Engineer: The target is a flavin reductase from Micromonosporaceae: MTAHVPVRPSWACAACAEDWPCDVRRAELAAEPRTSVMVFLAGHFGEAVGDLPAVPVGELYRRFLGGSSTAPARDNAKPWRRR

The starting minibinder is: MSEERLKKLVEEITELLESADKEEAEEIAEFALLVLISDIDRFKKEKDPKLFKIAKKYYNEMQQKIFEELAKKEN

Here is the predicted structure of the unmutated complex.
């Protein structure tokens, strides 16, 4: 059984190969308290910045937090901000 | 390498703060400080005093940059 965790240094999901956080992981996080999700993502984000030096931090922020109003190809809901 | 990552984080988050409206900037600021807190905690647990001090320095720098950018958005 393969968990939906990032494969470093690419940050692809180990289970589904989508960019992590993948859709399954986002659904799991949506069920958790906001503070817990923020702390969890913050630790992973710091690692991703180092692993992906060619990716702008702003792009990674939008990927992890989903805060862009210009809805990219992902679903646009922040996992911890269902409403 | 780890210091380079911290520098990149702080510099590029500052750029995000500059371009964001007030509400988004507050969210970015909250998250950025959590990222730096995670680094501080990790370097403390790994007993890496050089990186621990560097991460605290960048945390303080980020706090100052956040204060300045949010103040600009208040007028």
């Amino acid at each position: 059984m393969t968990a939906h965790v990032p494969v470093r240094p690419s940050w692809a999901c180990a289970a589904c190969a989508e960019d992590w956080p993948c859709d399954v992981r986002r659904a799991e996080l949506a069920a958790e308290p906001r503070t817990s999700v923020m702390v969890f993502l913050a630790g992973h984000f710091g690692e991703a910045v180092g692993d992906l030096p060619a990716v702008p931090v702003g792009e990674l922020y939008r990927r992890f937090l989903g805060g862009s109003s210009t809805a990219p190809a992902r679903d646009n809901a922040k996992p911890w901000r269902r409403r | 390498m780890s210091e380079e990552r911290l520098k990149k984080l702080v510099e590029e988050i500052t750029e995000l703060l500059e371009s964001a409206d007030k509400e988004e900037a507050e969210e970015i600021a909250e998250f950025a400080l959590l990222v730096l807190i995670s680094d501080i905690d990790r370097f403390k647990k790994e007993k890496d005093p050089k990186l621990f001090k560097i991460a605290k320095k960048y945390y303080n720098e980020m706090q100052q940059k956040i204060f300045e950018e949010l103040a600009k958005k208040e007028n």

Analyst: Every structure and binding outcome here is a computed prediction, not a measurement.

Engineer: Binder Val35, in helix 2, rests against target Ala42 and Phe45. Does the Val35 to Ile mutant bind less well than the start?

Analyst: Yes, far less well in the prediction. No reliable pose emerges, perhaps because this spot lacks room for another carbon.

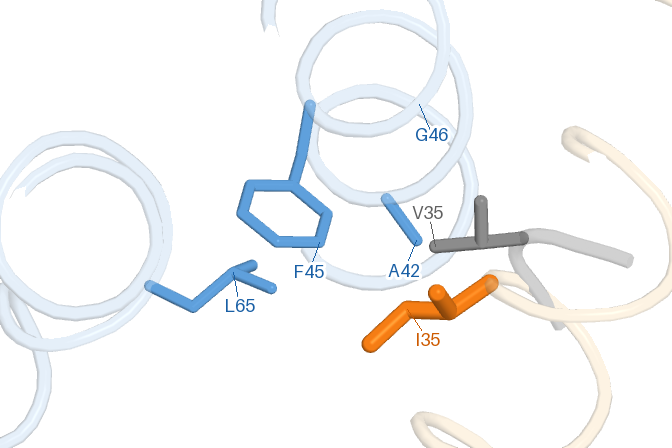
Val35 to Ile, with the old side chain gray, the new one orange, and target Ala42, Phe45, Gly46 and Leu65 blue. Throughout, dashed lines are the polar contacts of just the one model drawn; the text counts only contacts that most of the models share.

Engineer: Binder Arg5 hydrogen-bonds to the target backbone at Gly46, Lys8 does so at Pro53 and Val55, and Ile28 touches target Tyr61. What's the effect of Arg5 to Phe, Lys8 to Gly and Ile28 to Tyr?

Analyst: Negative, with a large predicted loss. The binder has no dependable placement. Removing two hydrogen-bonding side chains could contribute, as could glycine loosening helix 1.

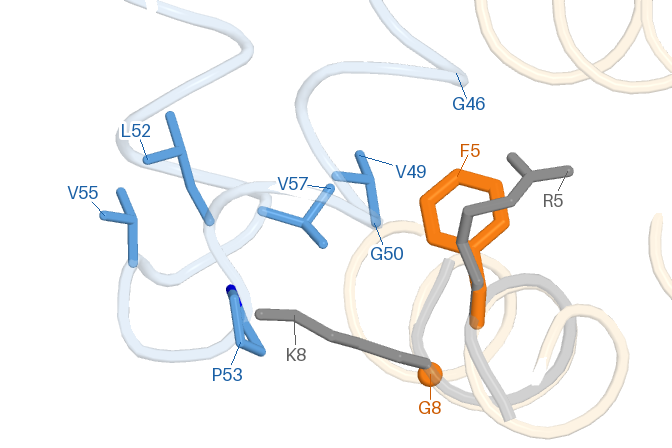
Arg5 to Phe and Lys8 to Gly, overlaid on the earlier pose near target Gly46, Pro53 and Val55.

Engineer: Binder Leu16 touches target Gly58 and Tyr61, while Glu27 forms salt bridges with target Lys78 and Arg81. With Leu16 to Thr and Glu27 to Gln, does the binder hold on differently?

Analyst: Yes, it loses much of its predicted hold, and its position becomes uncertain. Less hydrophobic surface, the missing charge, or both may be responsible.

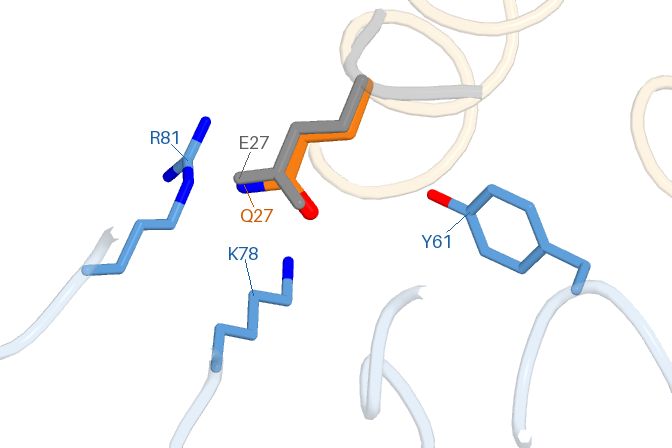
Glu27 to Gln, overlaid on the earlier pose near target Tyr61, Lys78 and Arg81.

Engineer: Binder Glu12 hydrogen-bonds to the backbone of target Val57. Is Glu12 to Ile, together with Glu27 to Lys at those salt bridges, tolerated without loss of affinity?

Analyst: No, predicted affinity falls sharply, leaving no trustworthy pose. Isoleucine's side chain cannot accept that hydrogen bond, and lysine may repel target Lys78 and Arg81.

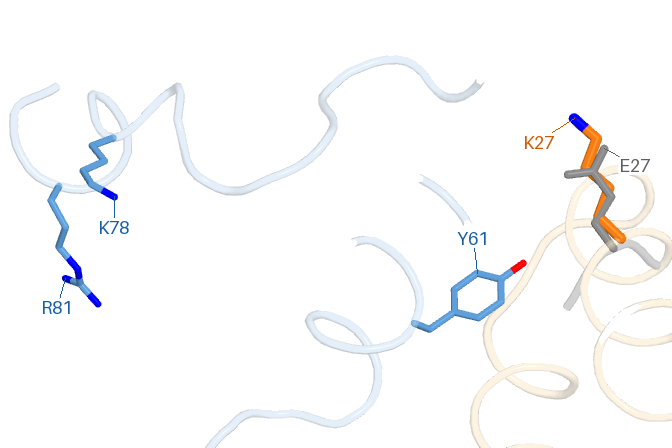
Glu27 to Lys beside target Tyr61, Lys78 and Arg81.

Engineer: Binder Arg5 lies against target Gly46, Val49 and Gly50, and Leu9 against target Phe45. Do Arg5 to Leu, Leu9 to Ile and Glu27 to Lys bring stronger binding?

Analyst: No, modelled binding weakens. Leu5 touches only target Gly50, Ile9 meets target Val49 instead of Phe45, and Lys27 just grazes target Tyr61. The lost hydrogen bond and salt bridges plausibly matter.

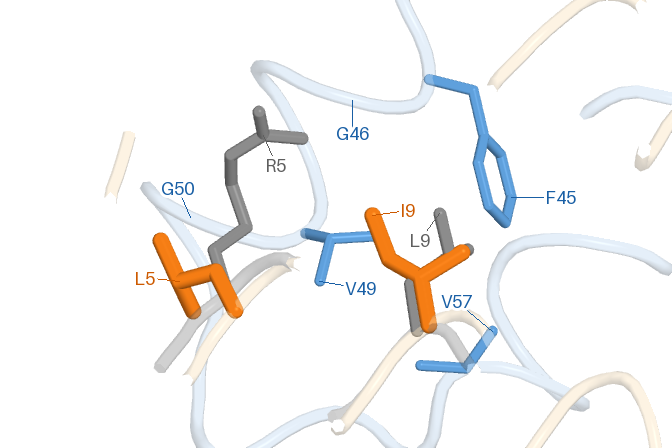
Arg5 to Leu and Leu9 to Ile beside target Phe45, Gly46, Val49 and Gly50.

Engineer: Binder Leu34 touches target Met38. Does Leu34 to Phe, with Glu12 to Tyr at the backbone bond and Glu27 to Leu at the salt bridges, bind less well?

Analyst: Yes, it is predicted to bind far less well, without a credible pose. Losing two carboxylates or adding two bulky rings could explain it.

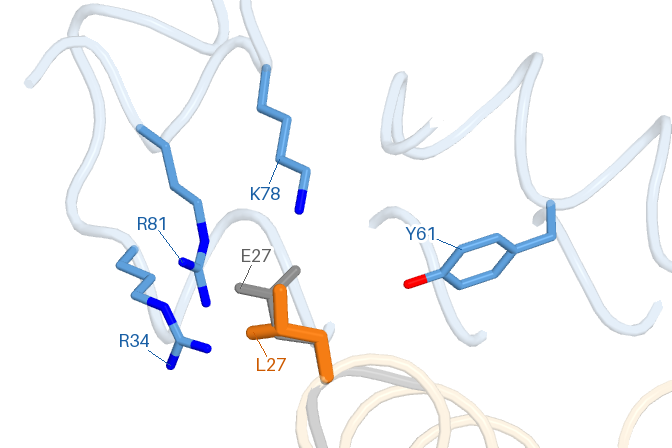
Glu27 to Leu, overlaid on the earlier pose near target Arg34, Lys78 and Arg81.

Engineer: What's the effect of Leu34 to Asn alone, at that contact with target Met38?

Analyst: Positive in the prediction, making this the best design so far. Asn34 only brushes target Met38, Val39 and Ala42, which doesn't explain the gain. Elsewhere, binder Met1 picks up target Val49 and Gly50, Arg5 moves its backbone bond from target Gly46 to Val49, and Lys8 loses its bond to target Pro53.

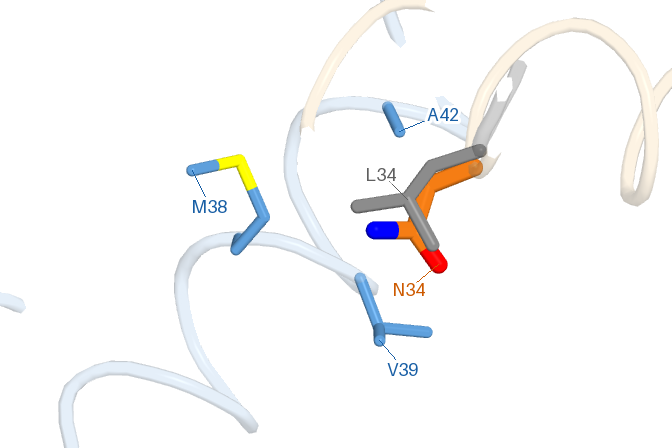
Leu34 to Asn beside target Met38, Val39 and Ala42.

Engineer: In that design, binder Leu16 touches target Tyr61, Asn34 makes only those faint contacts, and Pro49 in helix 3 has no steady partner. Do Leu16 to Met, Asn34 to Leu and Pro49 to Thr change its hold?

Analyst: Yes, it is predicted to hold on better, and all three carry forward. Met16 keeps target Tyr61, which binder Ile28 regains, and the restored Leu34 covers target Met38 and Val39. Thr49 makes no lasting contact. Improved hydrophobic packing is plausible, but no single substitution can take the credit.

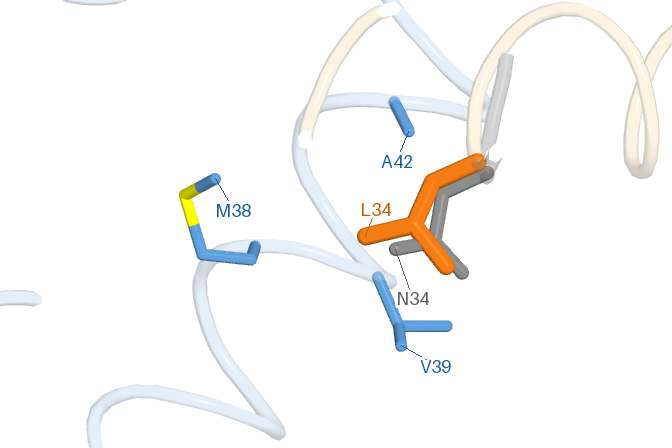
Asn34 to Leu beside target Met38, Val39 and Ala42.

Engineer: Binder Glu24 pairs with target Lys78, and Val35 still meets target Ala42 and Phe45. Are Glu24 to Tyr and Val35 to Leu tolerated?

Analyst: No, much of the computed affinity is lost, and the pose is unresolved. Crowding at binder position 35 would fit the isoleucine result, though removing a salt bridge may also matter.

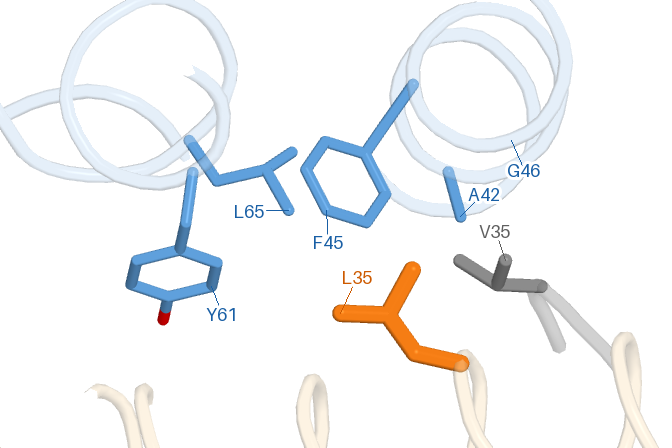
Val35 to Leu beside target Ala42, Phe45 and Leu65.

Engineer: Binder Leu9 sits among target Phe45, Val49 and Val57, while Glu30 pairs with target Arg34 and touches Met38. Do Leu9 to Lys and Glu30 to Asp strengthen binding?

Analyst: No, predicted binding weakens greatly. Lys9 keeps the same neighbours, probably at the cost of putting charge in a hydrophobic patch. The shorter Asp30 loses the salt bridge, and binder Glu27 also loses target Arg81.

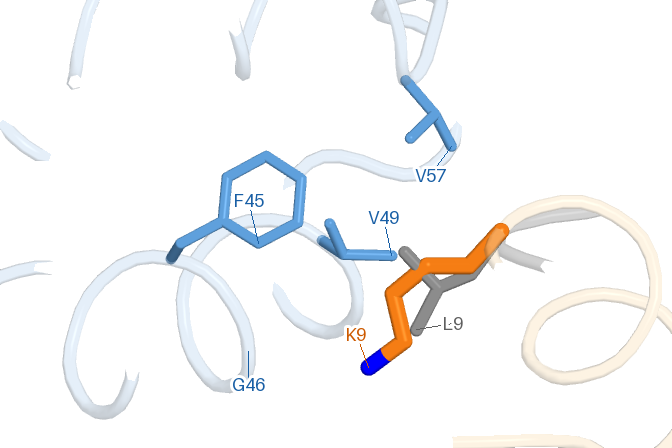
Leu9 to Lys beside target Phe45, Val49 and Val57.

Engineer: Binder Glu12 now bonds to the target backbone at both Val57 and Gly58, and Ile28 touches target Tyr61. Does the mutant with Glu12 to Asp and Ile28 to Asn bind less well?

Analyst: Yes, less well as modelled. Asp12 keeps only the Gly58 bond. Asn28 hydrogen-bonds to target Tyr61, but the pose shifts, separating binder Phe31 from target Phe45 and binder Leu9 from target Val49. The new contacts apparently don't compensate.

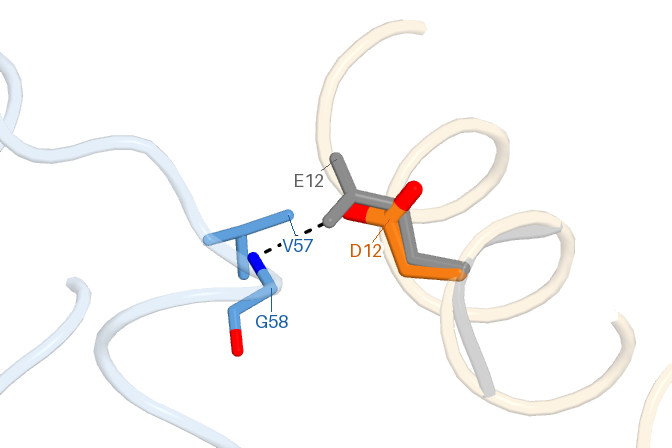
Glu12 to Asp beside target Val57 and Gly58, with the old binder overlaid on the new pose.

Engineer: Binder Glu30 pairs with target Arg34, and binder Arg42 leans on target Glu47. What's the effect of Glu30 to His with Arg42 to Leu?

Analyst: Strongly negative in the prediction, with no convincing placement. Each substitution removes a charge that complements the target, which may be why.

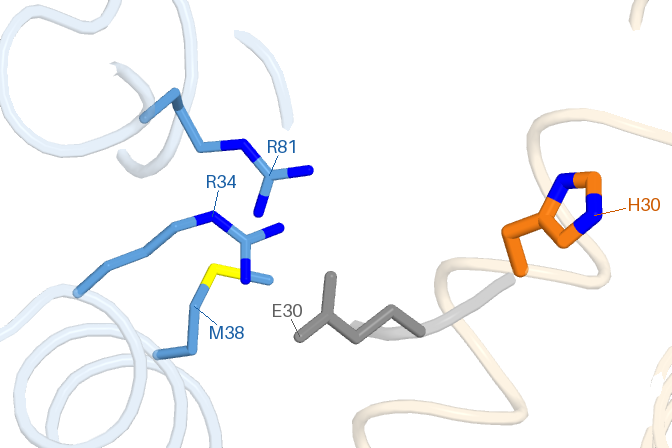
Glu30 to His, overlaid on the earlier pose near target Arg34, Met38 and Arg81.

Engineer: Binder Arg5 now bonds to the target backbone at Val49, Leu52, Pro53 and Val55, and Met16 touches target Tyr61. Do Arg5 to Met and Met16 to Pro alter the hold?

Analyst: Yes, the predicted hold is far weaker and the pose unreliable. Methionine cannot supply those hydrogen bonds, and proline probably disrupts helix 1.

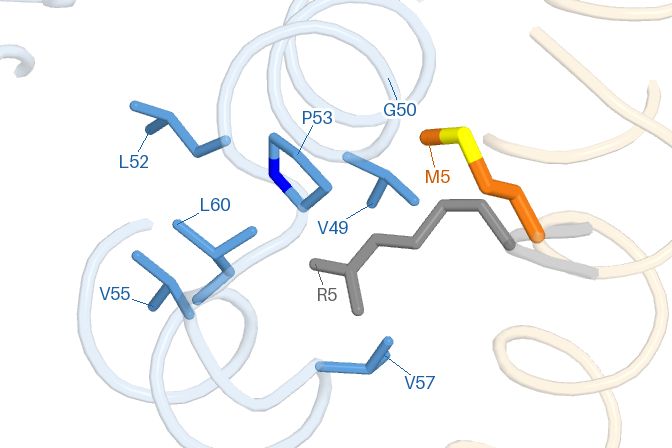
Arg5 to Met, overlaid on the earlier pose near target Val49, Leu52, Pro53 and Val55.

Engineer: Binder Met1 touches target Val49 and Gly50, Met16 meets target Tyr61, and Glu27 pairs with target Lys78 and Arg81. Are Met1 to Leu, Met16 to Ile and Glu27 to Gln tolerated?

Analyst: No, expected affinity drops steeply, and no clear pose remains. Like the earlier mutant with Thr16, this combines a beta-branched residue there with a neutral position 27, so either could be at fault.

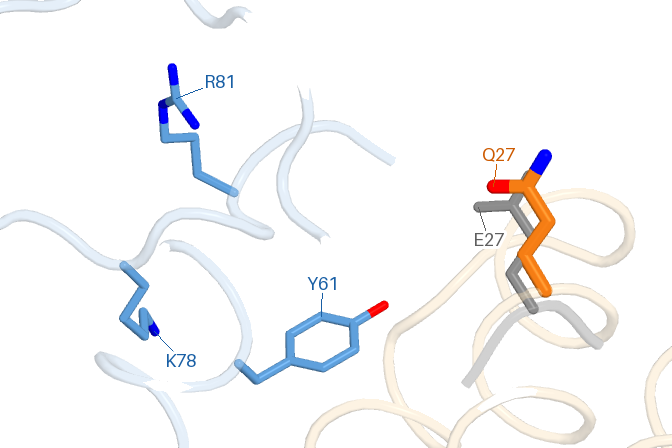
Glu27 to Gln beside target Tyr61, Lys78 and Arg81.

Engineer: Binder Asp39 hardly reaches target Gly46. Does Asp39 to Leu bring stronger binding?

Analyst: No, predicted binding roughly matches the best design so far, so it isn't kept. Leu39 settles against target Gly46 and binder Arg42 gains a salt bridge to target Glu47, without evident benefit.

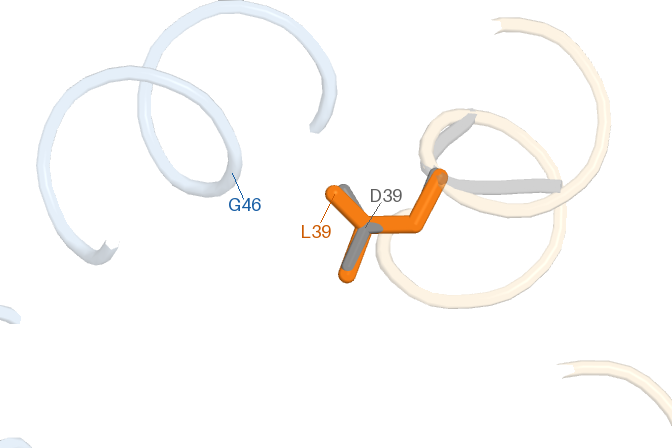
Asp39 to Leu beside target Gly46.

Engineer: Binder Ile28 touches target Tyr61, and Val35 touches target Ala42 and Phe45. Does the mutant with Ile28 to Leu and Val35 to Thr bind less well?

Analyst: No, it is predicted to bind better, and both substitutions are kept. Leu28 retains target Tyr61, Thr35 retains target Phe45, and binder Glu27 gains target Leu65. Threonine is about valine's size, so it may fit where larger residues don't, but either substitution could drive the gain.

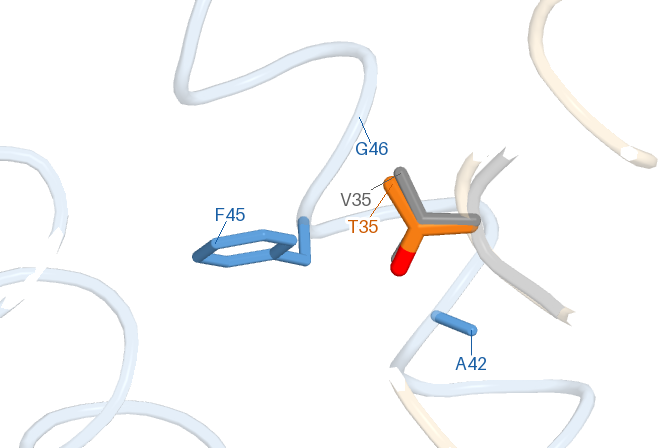
Val35 to Thr beside target Ala42, Phe45 and Gly46.

Engineer: Binder Arg5 still grips the target backbone, and Glu30 pairs with target Arg34. With Arg5 to Lys and Glu30 to Ser, is the hold different?

Analyst: Yes, the computed hold is far weaker. Lys5 bonds only to the backbone of target Gly50, and Ser30 loses the salt bridge, just skimming target Met38. Lysine's charge seemingly can't replace arginine's spread of donors, though the two losses can't be separated.

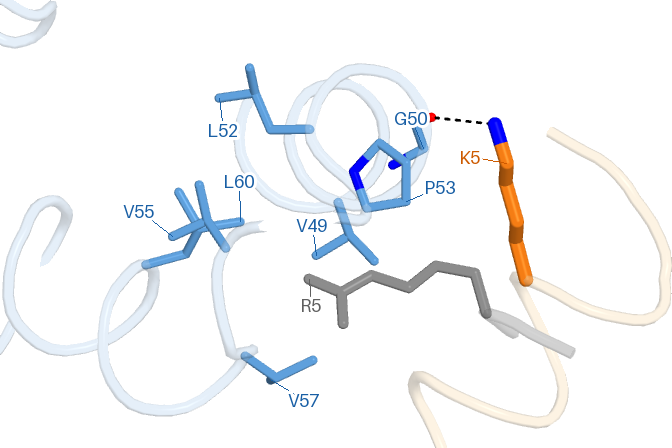
Arg5 to Lys beside target Val49, Gly50, Leu52, Pro53 and Val55.

Engineer: Binder Glu12 bonds to target Val57 and Gly58, and Arg42 touches target Glu47. Are Glu12 to Asp and Arg42 to Gln tolerated?

Analyst: No, predicted affinity falls a long way. Asp12 touches target Val57 without the backbone bonds, and Gln42 has no stable contact. Both replacements may simply be too short.

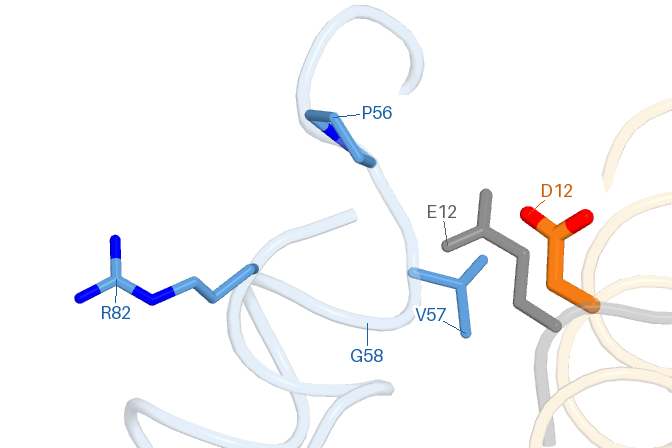
Glu12 to Asp beside target Pro56, Val57 and Gly58.

Engineer: Which design is best overall?

Analyst: The one carrying Leu16 to Met, Ile28 to Leu, Val35 to Thr and Pro49 to Thr. It has a confidently modelled interface and is predicted to bind far better than the start: MSEERLKKLVEEITEMLESADKEEAEELAEFALLTLISDIDRFKKEKDTKLFKIAKKYYNEMQQKIFEELAKKEN

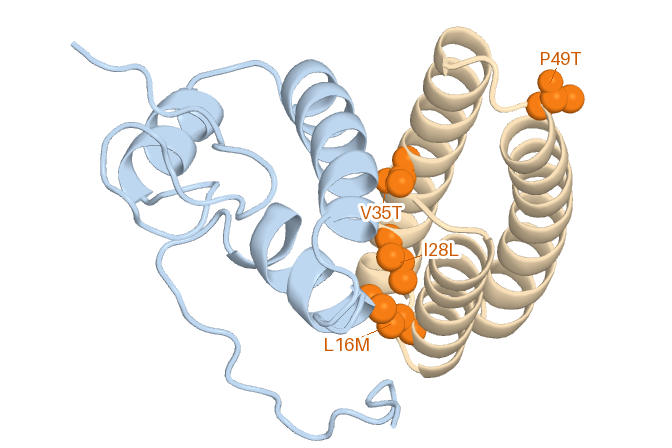
The final complex, with the target pale blue, the binder pale orange and side chains that differ from the start as orange spheres.

Engineer: What does this target want from a binder?

Analyst: The predictions favor a hydrophobic centre. Binder Phe31, never varied, lies against target Met38, Leu41, Ala42, Phe45, Tyr61 and Leu65. Around it, Leu9 covers target Phe45, Val49 and Val57, while Met16 and Leu28 meet target Tyr61. Leu34 covers target Met38 and Val39, although asparagine also serves there. Binder position 35 appears to need something small, such as threonine or valine.

They also favor long, charged side chains around that centre: binder Arg5 and Glu12 for the target backbone between Val49 and Gly58, Glu27 and Glu30 for target Arg34 in the final pose, and Arg42 beside target Glu47. Most of this evidence comes from combined substitutions, but the predictions argue against shortening or neutralizing those residues, putting charge at binder position 9, enlarging position 35, or placing glycine or proline within helix 1.